Biochemist: How does a nanobody grip a surface rich in aromatic rings and methionines, where shedding water pays only if shapes match and buried polar groups find partners? Our target is a bacterial ChsH2 C-terminal OB-fold domain-containing protein.

Target sequence: MDNQKLIEMLPPVTDANRAFWEGTLAGELRLQYGDSGRPRYPESPVDPVTLGEDFTWRAASGRATLWSWIVMHQKYFPAFADEIPYLVAFVQLEEGPYLMTTLVDPPEHLECGMPLEVVFERVGEDRAIPKFKVVPA

Starting nanobody: QVQLVESGGGLVRTGGSLRLSCAASGSISRLSLYKWYRQAPGLQREWIATIIPEDRAIYASSVEGRFTGSRENEETVYLYLNNLEPEDTAVYYCEVDVFLLFVSYWGQGTQVTVSS

Computed backbone of the complex, before any changes:
């Protein structure tokens, strides 16, 4: 992954998302919780269930399951332009949310339902990117 | 900045069909998740579909088999609503999340009303 290219693509750190990014440096995948009590990923200015604007942040377990994946052969994501083909994985966090991510050191064969855990890769001085790896048997 | 606009809502009779669209202003990566939600009066907003790259989709059980999501391109997705029932009456919202950028964008919603 081209870290300099990714840094240029990332949103700025704001008061609204600072807790998430601080979490990544602390090895925590933090989820946003509004009045509904349902976790969100990525962050949102309003709770999509209640439309409330008050939030707290909680560390997720870091566990997920592999739902599906795509082997990407196109240069659609600039930070991966020199790593084609690359994996785009769709995973469900233990806490419920689905997200798009990539897998670190994936096994040769993938199956739906494989257990995953979060890993963090440092990008610049102030952020890390949550990615996932298959939990060894 | 990205803004989303839902359209295609309206009034239809039970058993009818509608096509909702979600259009983004500006360029969005092909590596984006479009999600559809709905909110009926007095109820909490409900996730109903996620459209992933390569024109695949995941559906909530309440709409599976009746609703079909598809992607026209990186800026536009559709939700086809078939065999509509009065219980499908709601404001329908779309959301987009972009791969590895940790940001989401939301639309303002489009009203669907299903009469008996």
């Amino acid at each position: 992954m081209d870290n300099q290219k990714l840094i240029e693509m990332l949103p700025p750190v704001t008061d609204a998302n600072r807790a998430f990014w601080e979490g990544t440096l602390a090895g925590e995948l933090r989820l946003q919780y509004g009045d509904s009590g349902r976790p969100r990923y990525p962050e949102s200015p309003v709770d999509p269930v209640t439309l409330g604007e008050d939030f707290t942040w909680r560390a997720a377990s870091g566990r997920a399951t592999l739902w599906s994946w795509i082997v990407m052969h196109q240069k659609y994501f600039p930070a991966f332009a020199d790593e084609i083909p690359y994996l785009v994985a769709f995973v469900q966090l233990e806490e419920g949310p689905y997200l798009m991510t990539t897998l670190v050191d994936p096994p040769e064969h993938l199956e739906c339902g494989m257990p995953l855990e979060v890993v963090f890769e440092r990008v610049g001085e102030d952020r890390a990117i949550p990615k996932f790896k298959v939990v060894p048997a | 900045q990205v803004q989303l606009v839902e359209s295609g809502g309206g009034l239809v009779r039970t058993g009818g069909s509608l096509r909702l669209s979600c259009a983004a202003s500006g360029s969005i990566s092909r590596l984006s998740l479009y999600k559809w939600y709905r909110q009926a009066p007095g109820l909490q907003r409900e996730w109903i579909a996620t459209i992933i790259p390569e024109d695949r989709a995941i559906y909530a059980s309440s709409v599976e088999g009746r609703f079909t999501g598809s992607r026209e391109n990186e800026e536009t997705v559709y939700l086809y609503l078939n065999n509509l029932e009065p219980e499908d009456t709601a404001v329908y919202y779309c959301e987009v999340d972009v791969f590895l950028l940790f940001v989401s964008y939301w639309g303002q919603g489009t009203q669907v009303t299903v009469s008996s």

Structural biologist: Every structure and outcome here reflects a computed view of the interface, not an experiment. Numbering runs sequentially along each chain, without an antibody scheme.

Biochemist: What does R30→K do in the binder's CDR1?

Structural biologist: R30 rests against target Y76. The prediction is essentially unchanged. Lysine, also long and positive, meets the same ring. The starting sequence remains the working design, which only a predicted gain replaces.

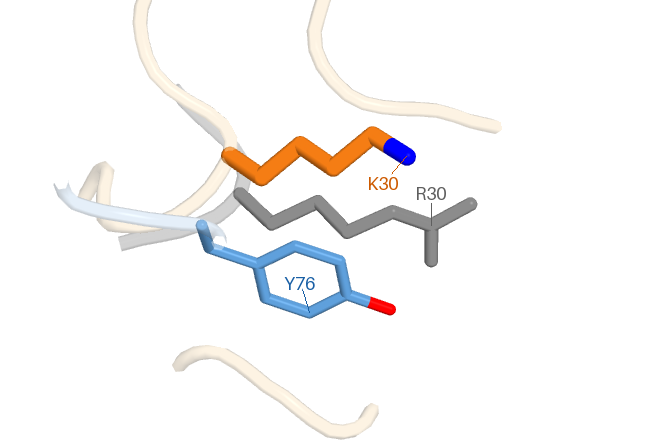
R30→K beside target Y76, with the old side chain gray, the new one orange and the target blue. Each close-up shows one of several predicted models, with close polar atoms joined by dashes; a bond that most other predictions lack is treated as absent in the text.

Biochemist: And L100→M + F102→L in CDR3?

Structural biologist: L100 touches target F77 and F80, while F102 meets a target patch including F20, W21, I129 and P130. Neither gain nor loss is predicted. Methionine shifts to target T101, and leucine keeps part of the patch. Both remain sizeable and hydrophobic, which may suffice.

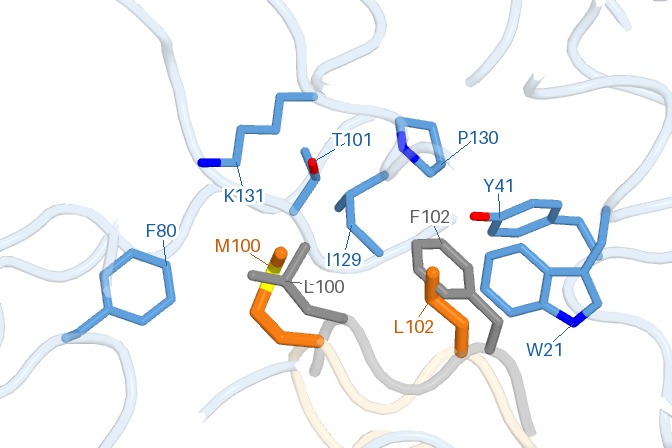
L100→M + F102→L with target W21, Y41, F80, T101, I129 and P130.

Biochemist: What about L101→I?

Structural biologist: L101 contacts target M9, L10 and F77. The variant comes out level. Isoleucine keeps those partners, so the different branching seems tolerated.

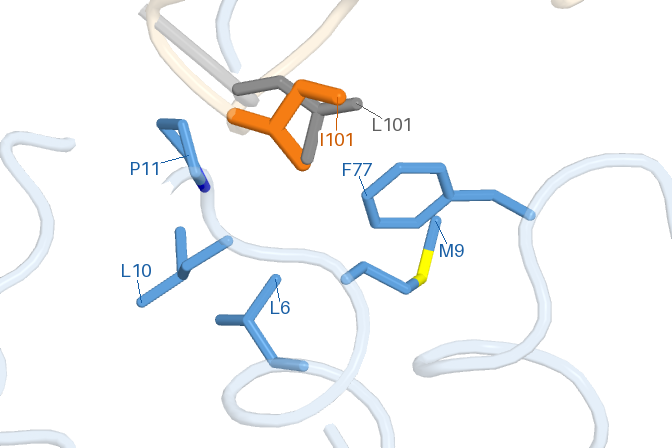
L101→I near target M9, L10 and F77.

Biochemist: A57→L, in CDR2?

Structural biologist: A57 has no lasting contact with the target. The prediction hardly moves. Leucine finds no partner either, which probably explains it.

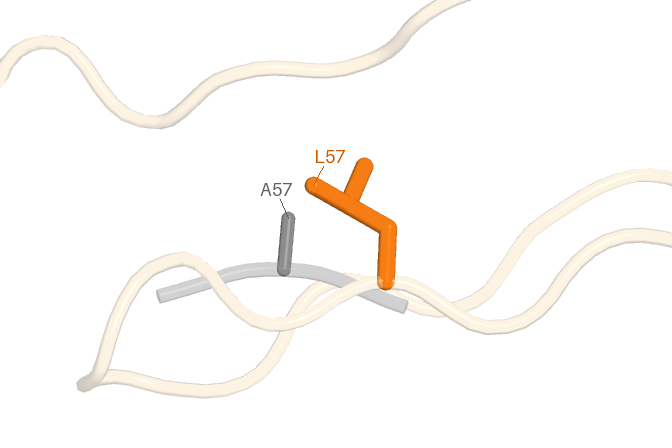
A57→L, with no target residue close enough to draw.

Biochemist: How does I52→L + E54→D fare?

Structural biologist: I52 lies against target F90, and E54 against target I70. The pair brings a predicted gain and enters the working design. L52 now meets target W67, D54 stays by I70, and binder R56 gains a hydrogen bond to target S68. CDR2 may seat better, though this variant cannot separate the substitutions.

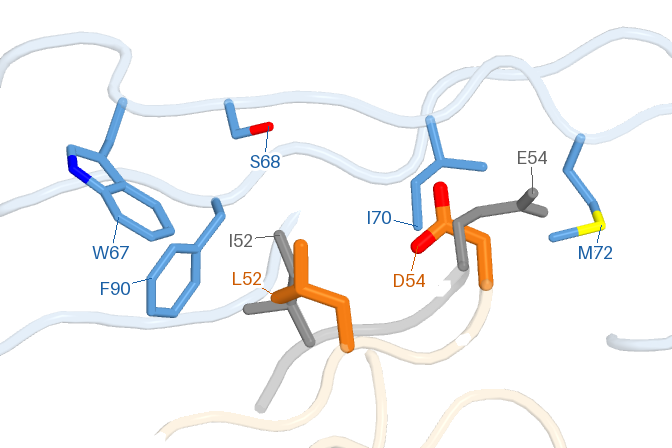
I52→L + E54→D with target W67, S68, I70 and F90.

Biochemist: What happens with V98→F?

Structural biologist: V98, in CDR3, only grazes target M100. This is a predicted gain, and it is carried forward. Phenylalanine also just brushes M100, so the contacts don't explain it.

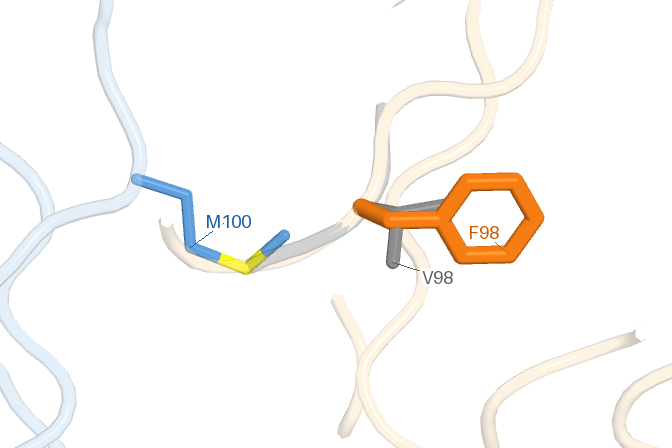
V98→F beside target M100.

Biochemist: And F102→R?

Structural biologist: F102 sits among target F20, W21, I129 and P130. A loss is predicted. Arginine forms a hydrogen bond to target Y41 and a salt bridge with target E43, but leaves I129 and P130. The polar links apparently don't repay the lost hydrophobic packing.

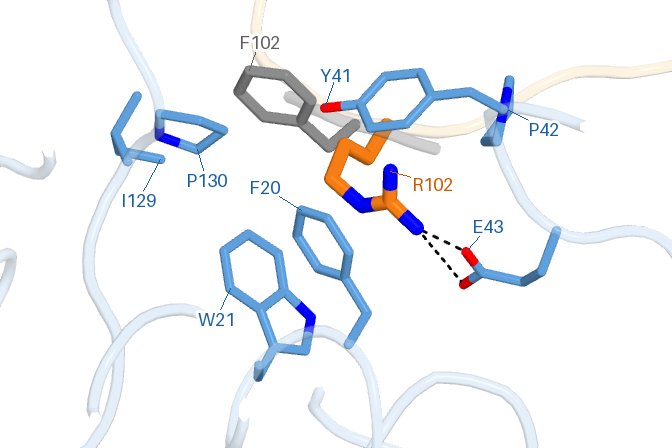
F102→R with target F20, W21, Y41, E43, I129 and P130.

Biochemist: What of its neighbour, V103→G?

Structural biologist: V103 leans on target P11. The predicted loss is large. No reliable binding arrangement emerges, so there are no new contacts to interpret. Glycine removes the side chain and frees the backbone, which could unsettle CDR3.

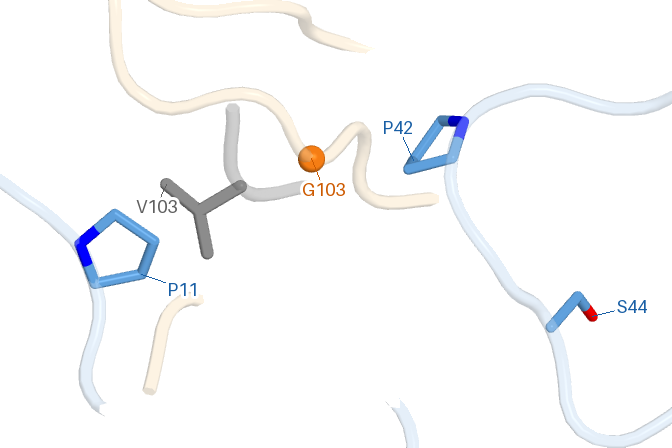
V103→G near target P11, P42 and S44.

Biochemist: Back in CDR1, L31→K?

Structural biologist: L31 nestles among target Y76, F77 and Y86. The result is a predicted loss. Lysine trades those rings for target M72 and V88, and its charge is probably costly in such nonpolar surroundings.

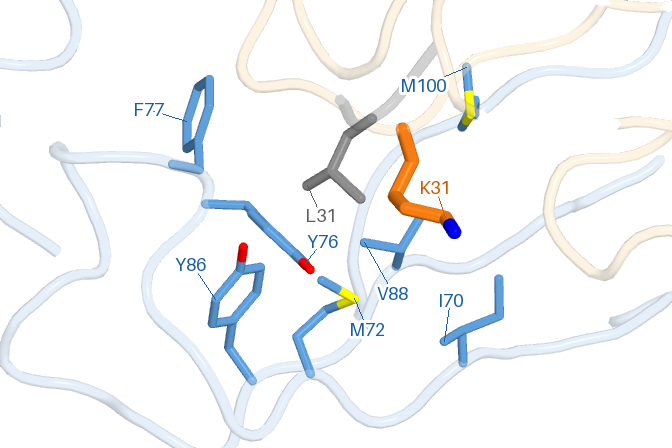
L31→K with target M72, Y76, F77, Y86 and V88.

Biochemist: How about R56→M?

Structural biologist: R56 makes the hydrogen bond from CDR2 to target S68. Replacing it gives a predicted loss. Methionine cannot donate that bond and makes no persistent contact, suggesting the polar link is useful.

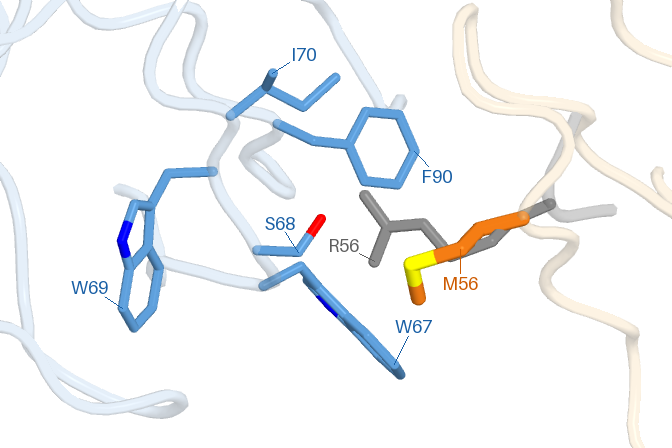
R56→M near target W67, S68 and I70.

Biochemist: What does S32→H + F99→H do?

Structural biologist: S32 in CDR1 skims target M100, while F99 in CDR3 is surrounded by target F77, F80, Y86, V88 and M100 through T102. A large loss is predicted. The nanobody shifts, and H99 leaves the aromatic cluster, hydrogen bonding to target E43 and the M100 backbone. H32 still only skims M100. Losing the buried phenyl ring is a plausible cause, but neither substitution is isolated.

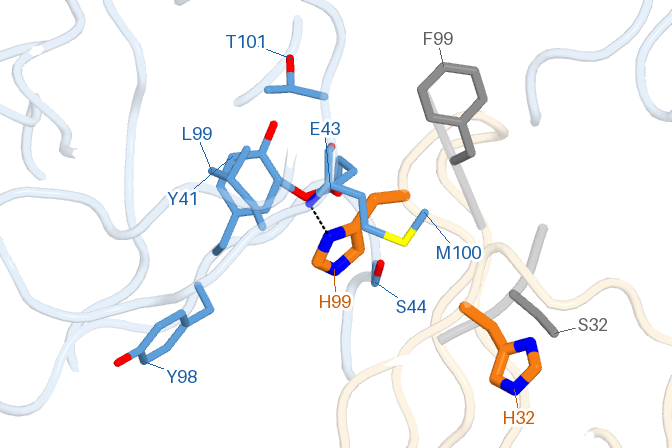
S32→H + F99→H with target Y41, E43, L99 and M100.

Biochemist: And L100→S?

Structural biologist: Binder L100 presses against target F77, F80 and T101, and its backbone hydrogen bonds to that of target M100. This variant suffers a large predicted loss. Serine makes only glancing contact with target L6, M9, L10 and F80, and seems too small and polar for the space.

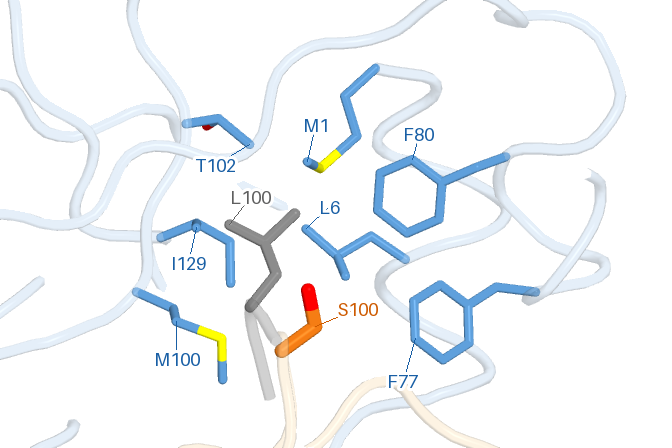
L100→S with target L6, F77, F80 and M100.

Biochemist: What about R30→P?

Structural biologist: In the working design, R30 lies against target Y76 and hydrogen bonds to it. Proline yields a predicted gain and is kept. It still touches Y76, which now hydrogen bonds to binder framework residue E74. Since flexible lysine makes no difference, proline may help by restraining CDR1.

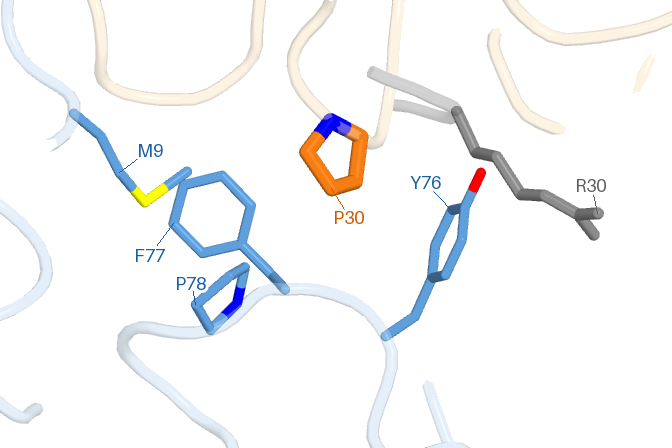
R30→P near target Y76, F77 and P78.

Biochemist: How does D97→G + F102→Y compare?

Structural biologist: D97 in CDR3 scarcely reaches target M100, and F102 touches target F20, W21, T101, I129 and P130. The prediction holds steady, so neither is adopted. G97 remains peripheral. Tyrosine loses I129 but hydrogen bonds to T101 and the P130 backbone, perhaps offsetting the cost of burying its hydroxyl.

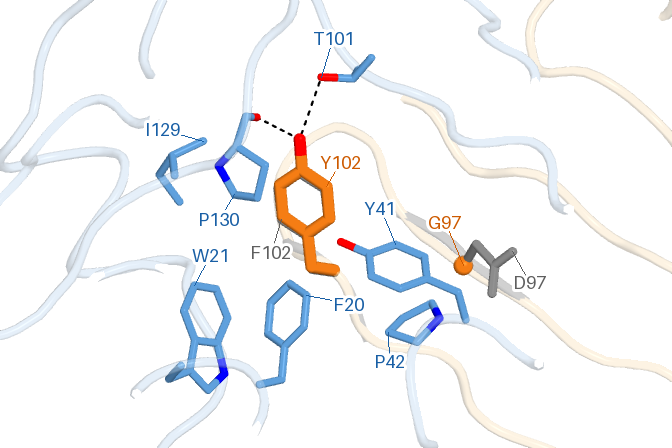
D97→G + F102→Y with target F20, W21, T101, I129 and P130.

Biochemist: And L101→F?

Structural biologist: L101 now contacts target M9 and L10. There is no clear predicted change. Phenylalanine adds target P11, but binder L100 loses its backbone hydrogen bond and its contact with target F80, so the effects may cancel.

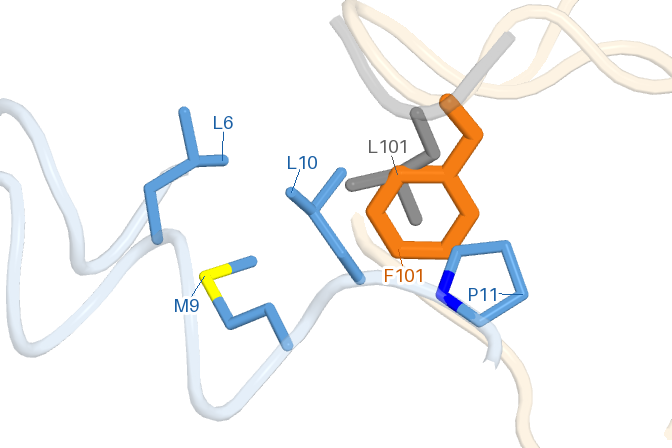
L101→F beside target L6, M9, L10 and P11.

Biochemist: What comes of L31→Y?

Structural biologist: L31 fits against target M72, Y76, F77 and Y86. The substitution brings a large predicted loss. Tyrosine keeps those partners and hydrogen bonds to Y86, while binder E74 loses its bond to Y76. The bigger ring may crowd the site, but the contacts alone don't explain so large an effect.

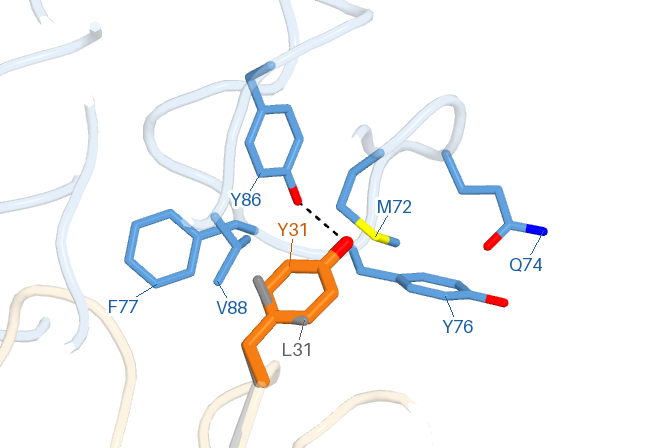
L31→Y among target M72, Y76, F77 and Y86.

Biochemist: And L100→A?

Structural biologist: L100 still has target F77, F80 and T101, plus the backbone bond to target M100. The predicted loss is again large. Alanine gives these up and merely brushes target M9 and L10. Nonpolar alanine fares like serine, whereas methionine is tolerated in its paired variant, so hydrophobic bulk appears to matter.

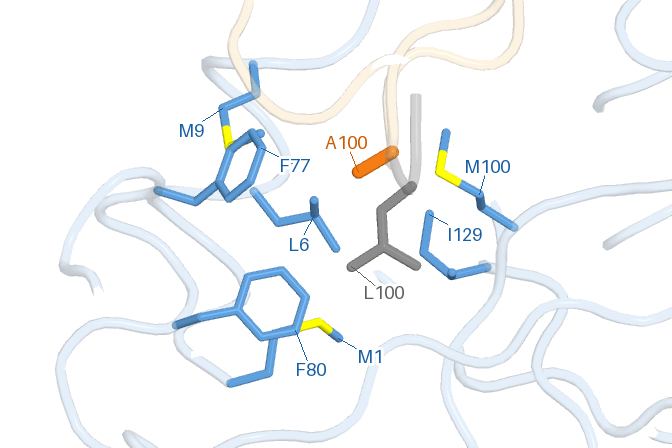
L100→A with target M9, F77, F80 and M100.

Biochemist: What does D54→E do?

Structural biologist: D54 sits against target I70. Restoring glutamate produces a predicted loss. It touches I70 too, so the contacts offer no clear reason. The reversal does suggest that the shorter aspartate contributes to the earlier paired gain.

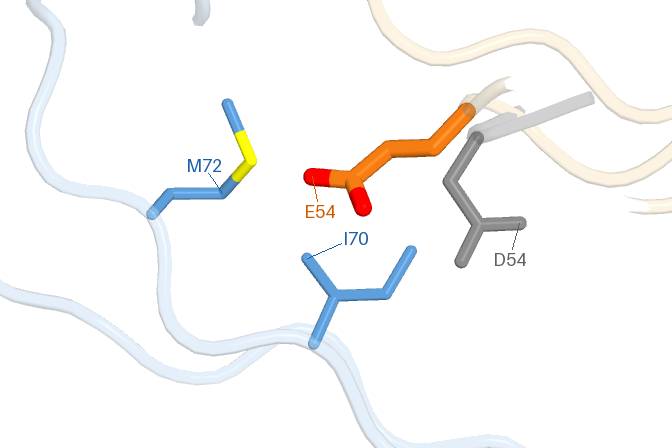
D54→E beside target I70 and M72.

Biochemist: Which design is best overall?

Structural biologist: The one carrying R30→P + I52→L + E54→D + V98→F. It shows a large predicted gain over the start, with a confidently modelled interface.

Final sequence: QVQLVESGGGLVRTGGSLRLSCAASGSISPLSLYKWYRQAPGLQREWIATILPDDRAIYASSVEGRFTGSRENEETVYLYLNNLEPEDTAVYYCEVDFFLLFVSYWGQGTQVTVSS

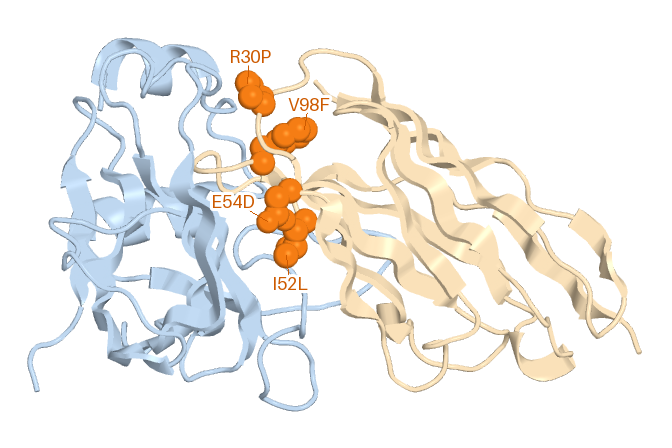
The whole final complex, with the target pale blue, the binder pale orange and the side chains that differ from the start as orange spheres.

Biochemist: So what does this target want from a binder?

Structural biologist: The predictions favor a hydrophobic CDR3. That means phenylalanine at 99 and a bulky nonpolar side chain at 100 against target F77 and F80, and valine at 103 on target P11. Binder position 101 accepts leucine, isoleucine or phenylalanine. At 102, facing target W21 and P130, phenylalanine suits, and leucine or tyrosine is tolerated in paired variants.

In CDR1 they favor proline at 30 and leucine at 31, beside target Y76. In CDR2 they favor aspartate at 54 and an arginine at 56 that reaches target S68, with binder L52 covering target W67 and F90. Phenylalanine is also preferred at binder position 98, despite little contact.

They argue against shrinking binder positions 100 or 103, placing positive charge at 31 or 102, tyrosine at 31, and histidines at 32 and 99 together. On this surface, a new hydrogen bond or salt bridge is not expected to make up for a poorer hydrophobic fit.